Substitutions in a nanobody designed against Arabidopsis MIRO3

The target was mitochondrial Rho GTPase 3 (MIRO3) of Arabidopsis thaliana, represented by a sequence that may cover only one domain: RKVVQCFVFGPKNAGKSALLNQFIGRSYDDDSNNNNGSTDEHYAVNMVKEPGVISDTDKTLVLKEVRIKDDGFMLSKEALAACDVAIFIYDSSDEYSWNRAVDMLAEVATIAKDSGYVFPCLMVAAKTDLDPFPVAIQESTRVTQDIGIDAPIPISSKLGDVSNLFRKILTAAEN

The site lay along one helical face of the target and the loops and strand beside it. The starting binder was a nanobody of 120 residues: QLQLQESGPGLVKPSETLSLTCTVSGGSISSGSYYWGWIRQPPGKGLEWIGHIWYSGRTYYNPSLKSRVTISVDTSKNQFSLKLSSVTAADTAVYYCAREGIFGDYFDYRGQGTLVTVSS

This is the structural model for those sequences.
């Protein structure tokens, strides 16, 4: 059995907490709730079956919301040591949210490269039930092609959209 | 030790451009982990975010001010600057430069502040 550690980045109000809640419905006061006064991580854990897998082995997926709240210091390379996949969530109706997510991806990629860590990065377009910001599709397509990652994965409040994201995360973690 | 120091004229005439520079010492503004920003506090009022800039030149501005604001960075001098055009008495305030982590939404270091008065 493999545990997949997925780090969840994105600007405030992009939908990170909603994604974690939808993944398991509830977090039993994970370590971040019990862990006061420090850089906290919120996480959600569940089992996910990969489509097309010959073995009947479930994968454990851990979503870690990275809150580097604190002291304004850099995301530490020690924090990234456990990352198997990074996702960057943005509000598809908000160009500011998109630009922040791109900045975060660029910085995480830089830290990972400088530290010798290699993991796939995925963009996630949240709130697709709202109108996208002007040029959102053209801009996101161009940027993701330029940096060599897949087009953003859409999610909304519909249940099926979120399940597809979890499967894509597991597929990315394989290779 | 990271330090941020504001500099610029303390008196600006109405309709002119307010121009301030923040000099950063004890750290580099070329780091991708931080935004470099400006906030202000008018007399008797709360803090107001003006905007910030990433070392790449990407800027984010308070929508209420964005038509009059330009923030720029000079990495060779380890400085960033604020220009606020068409000032009025309402722009009289203490101006602070500040650092904000790109993964957070709050300032971790701030300068001492410099009073700018808009007056004839």
């Amino acid at each position: 059995r493999k545990v997949v550690q997925c780090f969840v980045f994105g600007p405030k109000n992009a939908g990170k907490s909603a994604l974690l809640n939808q993944f398991i419905g509830r977090s039993y006061d994970d370590d971040s709730n019990n862990n006061n006064g420090s850089t906290d991580e919120h996480y959600a854990v569940n089992m996910v079956k990969e489509p097309g897998v010959i073995s009947d082995t479930d994968k454990t997926l851990v979503l870690k919301e990275v809150r580097i709240k604190d002291d304004g210091f850099m995301l530490s390379k020690e924090a990234l040591a456990a990352c198997d996949v990074a996702i960057f969530i943005y509000d598809s109706s908000d160009e500011y949210s998109w630009n922040r997510a791109v900045d975060m991806l660029a910085e995480v990629a830089t830290i990972a490269k400088d530290s010798g860590y290699v993991f796939p990065c995925l963009m996630v377009a949240a709130k697709t039930d709202l109108d996208p910001f002007p040029v959102a599709i053209q801009e996101s397509t161009r940027v993701t092609q330029d940096i060599g990652i897949d087009a953003p994965i859409p999610i909304s409040s519909k249940l099926g959209d979120v399940s597809n994201l979890f499967r894509k995360i597991l597929t990315a973690a394989e290779n | 030790q990271l330090q941020l120091q504001e500099s610029g004229p303390g008196l600006v005439k109405p309709s002119e451009t307010l121009s301030l520079t923040c000099t950063v010492s004890g750290g580099s503004i070329s780091s991708g982990s931080y935004y470099w920003g400006w906030i202000r506090q008018p007399p008797g009022k709360g803090l107001e975010w003006i905007g910030h800039i990433w070392y790449s030149g990407r800027t984010y501005y308070n929508p209420s001010l964005k038509s009059r604001v330009t923030i720029s960075v000079d990495t060779s001098k380890n400085q960033f600057s604020l220009k606020l055009s068409s000032v009025t008495a309402a722009d009289t305030a203490v101006y602070y430069c500040a650092r904000e982590g790109i993964f957070g939404d709050y300032f971790d270091y701030r300068g001492q502040g410099t009073l700018v008065t808009v007056s004839s």

All structures were computed rather than measured, and every effect described here rested on a prediction model's assessment of the interface. Residues were numbered sequentially along each chain, not by an antibody scheme.

In the starting model, the binder's CDR1 and CDR2 met the target's Tyr96, Asn99, Arg100, Asp103 and Glu107. From CDR3, binder Phe103 sat in a largely hydrophobic patch that included target Phe9, Leu75, Met104 and Val108. Each candidate was made from the best design so far, the incumbent, and compared with it.

The first candidate changed His52 to Ser in CDR2 and Ser67 to Asn in the framework, and was predicted to bind far less avidly than the starting design. Binder His52 had grazed target Tyr96, whereas Ser67 had no stable contact. The variant could not be placed reliably on the target. Losing a ring beside the tyrosine may have mattered, but the two substitutions were not separated, and neither was kept.

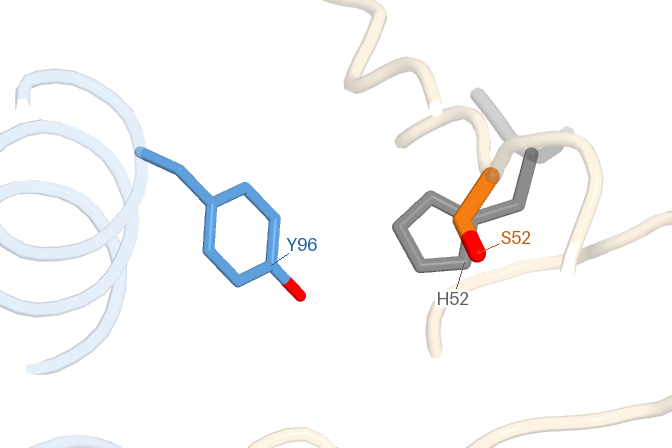
Binder His52 to Ser beside target Tyr96, with the old side chain in gray, the new one in orange and the target in blue. These views use one predicted model apiece and draw its polar contacts as dashes; the text counts only contacts that most of the models share.

With Gly32 to His in CDR1, the modelled association seemed to deteriorate, although with some doubt. The glycine had only brushed target Glu107, while the histidine lay against it and formed a hydrogen bond. Binder Tyr60 and Tyr106 also gained contacts, but binder Ile102 lost its packing on target Met104, and binder Asp108 left target Asp71. The new polar contact may not have repaid the lost hydrophobic one. Gly32 was retained.

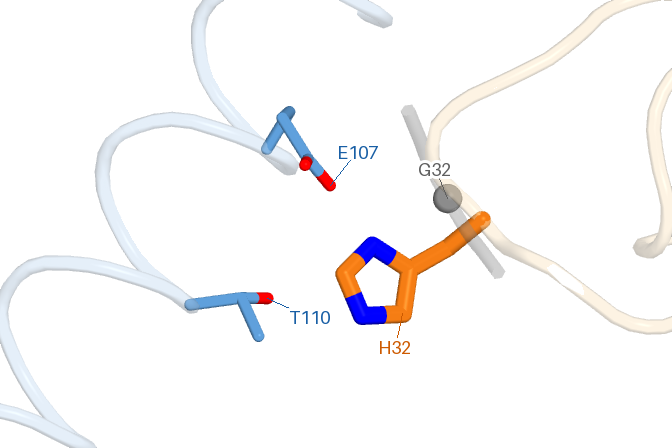
Binder Gly32 to His, with target Glu107 and Thr110.

When Tyr55 to Ser and Ser56 to Tyr were made together in CDR2, binding was expected to be better. Neither original residue had held a steady contact, nor did Ser55, but Tyr56 just reached target Glu107. Binder Tyr60 gained a hydrogen bond to the backbone of target Asn99 and packing on target Arg100. Binder Tyr106 met target Ile68, while binder Asp108 parted from target Asp71. Moving the aromatic ring along by one position may have let the loops settle differently. This candidate became the incumbent.

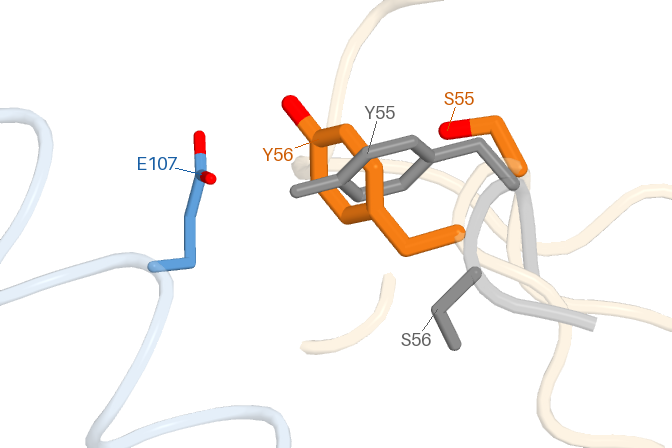
Binder Tyr55 to Ser and Ser56 to Tyr, with target Glu107.

Gly101 to Arg was tried in CDR3, and binding dropped, according to the model. The glycine had made only glancing contact with target Arg100, and no dependable pose emerged for the variant. A long, positively charged side chain may have been hard to accommodate in the loop as it then stood. The incumbent was unchanged.

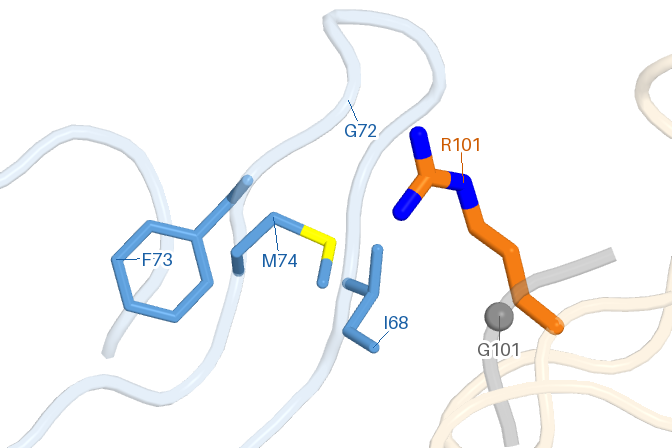
Binder Gly101 to Arg, with target Ile68, Gly72, Phe73 and Met74.

The Asp108 to Asn variant, also in CDR3, was computed to bind far less tightly than the incumbent. Binder Asp108 no longer had a steady contact with the target, and the variant's placement was uncertain, so the contacts did not explain the loss. Since asparagine keeps the shape of aspartate but lacks its charge, that charge may have helped to organize the loop. Asp108 stayed.

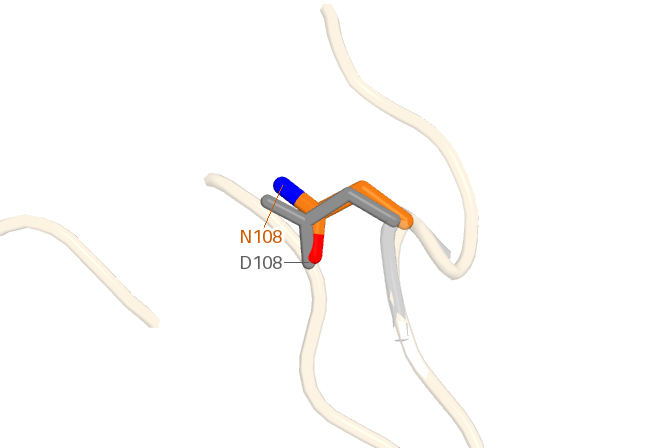
Binder Asp108 to Asn, with the old binder laid onto the new pose and no target residue near enough to draw.

The next candidate changed Asp105 to Glu in CDR3 and was predicted to bind far less avidly. The aspartate had rested against target Lys12, but with glutamate the model found no convincing arrangement of the complex. Charge was conserved, which suggested that the extra methylene group fitted poorly in this version of the loop. The candidate was set aside.

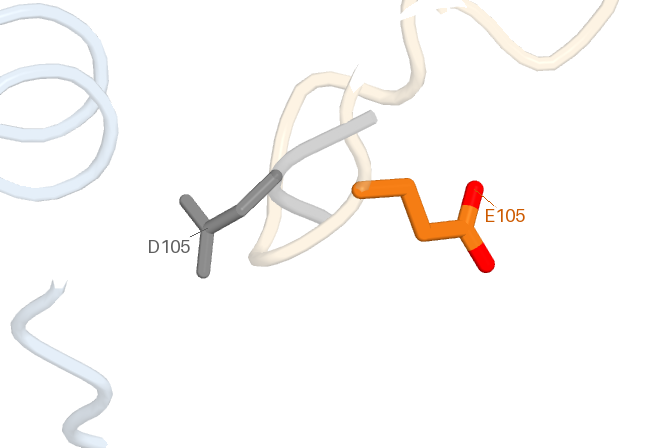
Binder Asp105 to Glu, with the old binder superimposed on the new pose and no target residue within drawing range.

With Gly104 to Asp and Asp105 to Glu together, the modelled association seemed to improve greatly. Binder Gly104 had made a backbone hydrogen bond to target Arg100, whereas Asp104 only skimmed target Lys12, Ile68 and Met74. Binder Glu105 now packed against target Pro11, Lys12 and Arg100, hydrogen-bonded to the backbone of that lysine and formed a salt bridge with the arginine. Binder Tyr106 lost its contact with target Ile68. Glu105 alone had fared badly on the same incumbent, so its effect depended on its neighbour. Replacing the flexible glycine perhaps directed the longer carboxylate toward this basic part of the target. Both substitutions were carried forward.

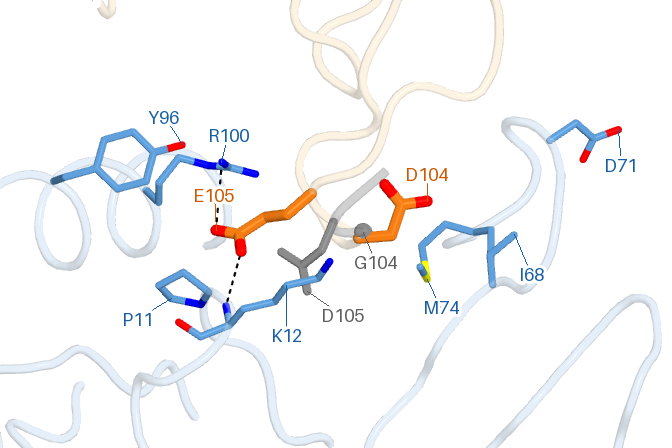
Binder Gly104 to Asp and Asp105 to Glu, with target residues including Pro11, Lys12, Ile68, Met74 and Arg100.

When Ile102 to Tyr was made in CDR3, binding was expected to be far poorer. The isoleucine had packed against target Glu107 while its backbone hydrogen-bonded to target Arg100, and the tyrosine variant yielded no trustworthy pose. With the main chain held so near the helix, there was probably too little room for a rigid aromatic ring. The substitution was discarded.

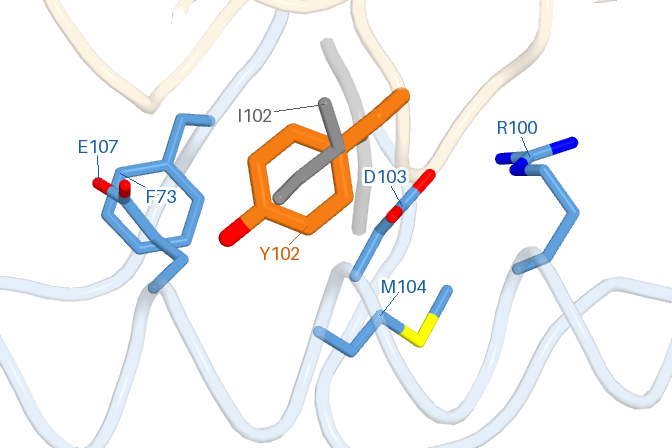
Binder Ile102 to Tyr, with target Phe73, Arg100, Asp103, Met104 and Glu107.

Phe103 to Trp and Asp104 to Glu were tried together, and predicted binding held steady. The tryptophan kept the phenylalanine's contacts with target Phe9, Leu75, Met104, Glu107 and Val108, and added Ile68. Binder Glu104 packed against that same isoleucine and hydrogen-bonded to its backbone, where the aspartate had scarcely reached. The hydrophobic patch apparently accepted a larger ring, but the added contacts brought no net benefit, and the incumbent stood.

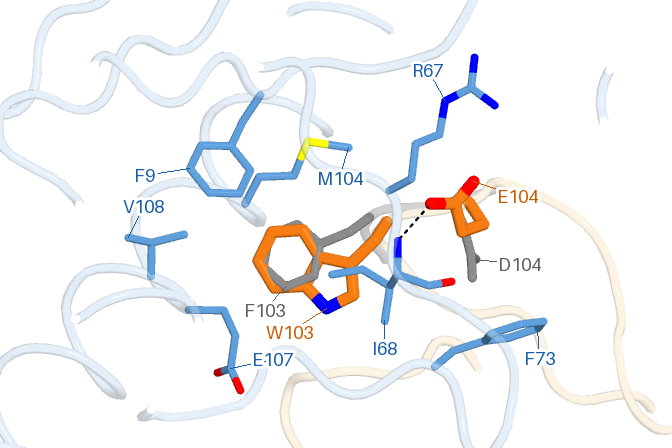
Binder Phe103 to Trp and Asp104 to Glu, with target residues including Phe9, Ile68, Met104, Glu107 and Val108.

A variant combining Gly37 to Ser in CDR1 with Gly101 to Arg and Ile102 to Met in CDR3 was computed to bind more tightly than the incumbent. Position 37 had no stable target contact before or after. Binder Arg101 lay along target Ile68 and hydrogen-bonded to the backbone of target Lys69, while its own backbone bonded to target Arg100. Binder Met102 preserved the isoleucine's contacts and extended them to target Asp103 and Met104, plausibly because a flexible, unbranched chain could follow the helix surface. Binder Trp49 and His52 closed onto target Tyr96, although binder Tyr35 and Tyr60 lost some contacts. Arg101 had been unfavorable earlier, so its accommodation here may have depended on its companions or on the intervening changes at 104 and 105. All three substitutions were adopted, with none individually credited.

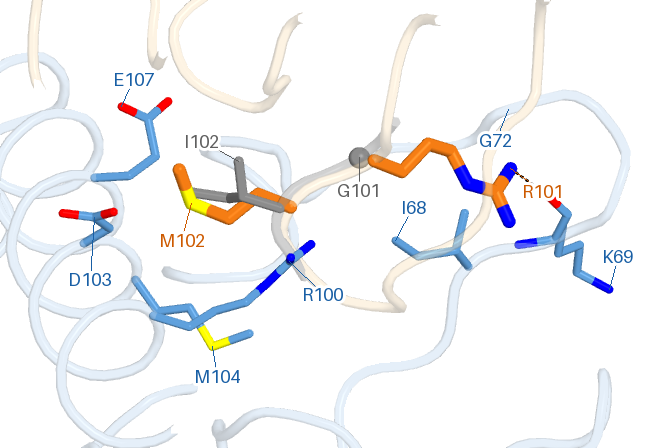
Binder Gly101 to Arg and Ile102 to Met, with target residues including Ile68, Lys69, Arg100, Asp103, Met104 and Glu107.

The Tyr109 to Ser variant, at the end of CDR3, was predicted to bind about as well as the incumbent. Neither side chain engaged the target steadily, which fitted the neutral result. Elsewhere, new contacts with target Phe73 and Glu107 accompanied losses at Tyr96 and Asn99. Binder Tyr109 was kept.

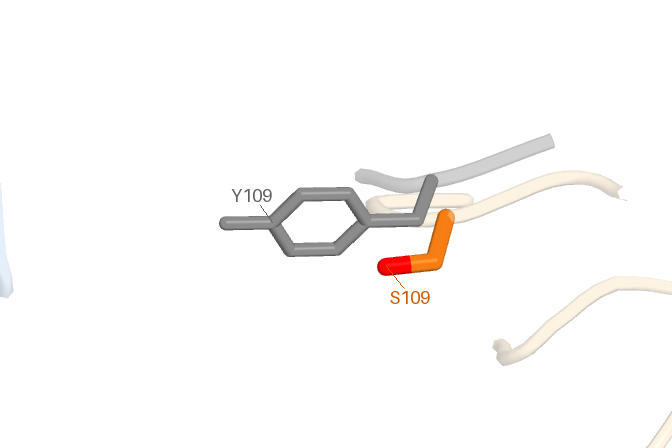
Binder Tyr109 to Ser, with no target residue close enough to show.

With Asp104 to Glu and Tyr106 to Glu in CDR3, the modelled association seemed to hold. Binder Asp104 by now rested on target Ile68, and Glu104 did likewise. Binder Glu106 also reached that isoleucine, where the tyrosine had lacked a steady contact. Neither new carboxylate formed a salt bridge, and a hydrophobic neighbour presumably offered them little. The pair was not adopted.

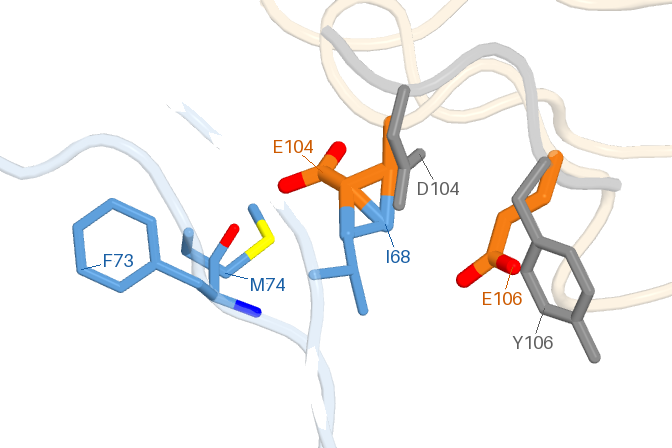
Binder Asp104 to Glu and Tyr106 to Glu, with target Ile68, Phe73 and Met74.

When Arg58 to His was made in CDR2, binding was expected to be comparable. The arginine had formed a salt bridge with target Asp103 and a hydrogen bond with target Asn99. The histidine packed against both and against target Val102, and hydrogen-bonded to the aspartate. The salt bridge thus appeared replaceable by a close polar contact, but Arg58 remained in the incumbent.

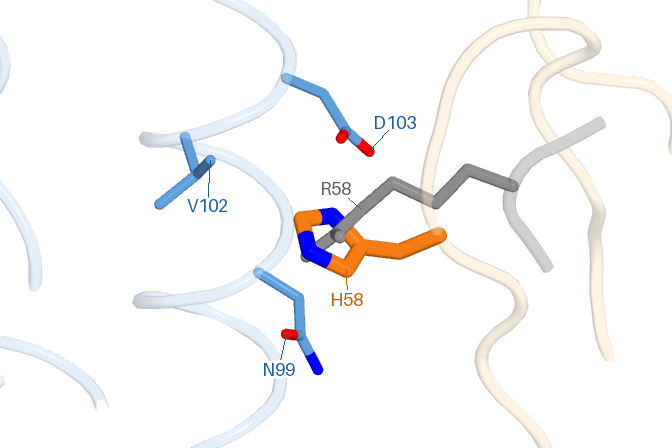
Binder Arg58 to His, with target Asn99, Val102 and Asp103.

Tyr56 to Ser in CDR2 was tried with Asp104 to Glu in CDR3, and binding rose, according to the model. Binder Ser56 gave up the tyrosine's slight contact with target Glu107, and Glu104 exchanged packing on target Ile68 for light contact with target Lys12, Ile68 and Phe73. The gains lay elsewhere, as binder Ser33 packed against target Glu107 and the backbone of binder Glu105 hydrogen-bonded to target Lys12. The benefit may therefore have been indirect. Glu104 had appeared in two neutral pairs, and neither substitution was tested alone. Both were kept.

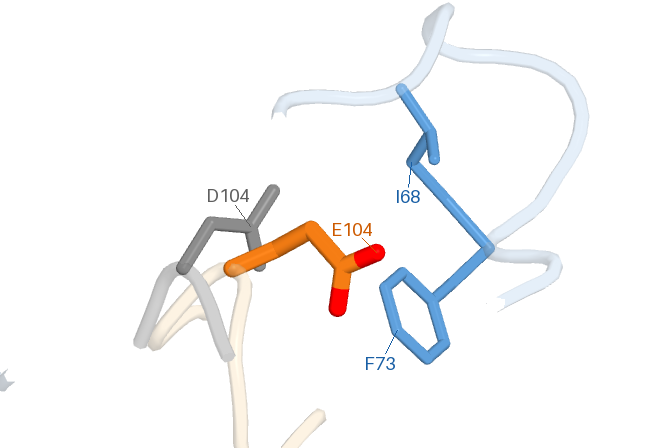
Binder Asp104 to Glu, with target Ile68 and Phe73.

This candidate was the best overall, with a confidently modelled interface and far better predicted binding than the start. It differed from the start at Ser37, Ser55, Arg101, Met102, Glu104 and Glu105, and had this sequence: QLQLQESGPGLVKPSETLSLTCTVSGGSISSGSYYWSWIRQPPGKGLEWIGHIWSSGRTYYNPSLKSRVTISVDTSKNQFSLKLSSVTAADTAVYYCARERMFEEYFDYRGQGTLVTVSS

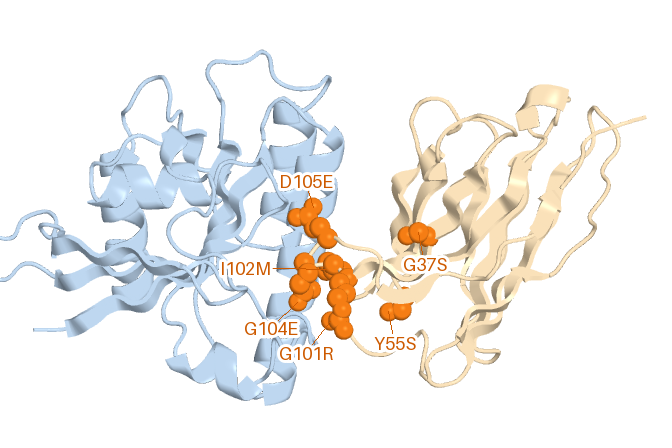
The final complex, with the target in pale blue, the binder in pale orange and the side chains that differ from the start as orange spheres.

Taken together, the predictions favored a CDR3 that combined hydrophobic packing with acidic side chains. They favored an aromatic ring at binder position 103, against target Phe9, Leu75, Met104 and Val108, and a nonaromatic hydrophobic residue such as methionine at binder position 102. Target Arg100 was the polar centre, taking salt bridges from binder Glu100 and Glu105 and backbone hydrogen bonds from binder Arg101 and Met102. Along the helix, binder Trp49, His52 and Tyr60 supplied rings around target Tyr96, while binder Tyr35 and an arginine or histidine at 58 gave target Asp103 polar partners.

The predictions argued against tyrosine at binder position 102, asparagine in place of Asp108, glutamate at 105 beside Gly104, the pairing of Ser52 with Asn67 and, less surely, histidine at 32. They also favored judging CDR3 substitutions in combination, since Arg101 and Glu105 each lowered predicted binding alone, yet both belonged to the best design.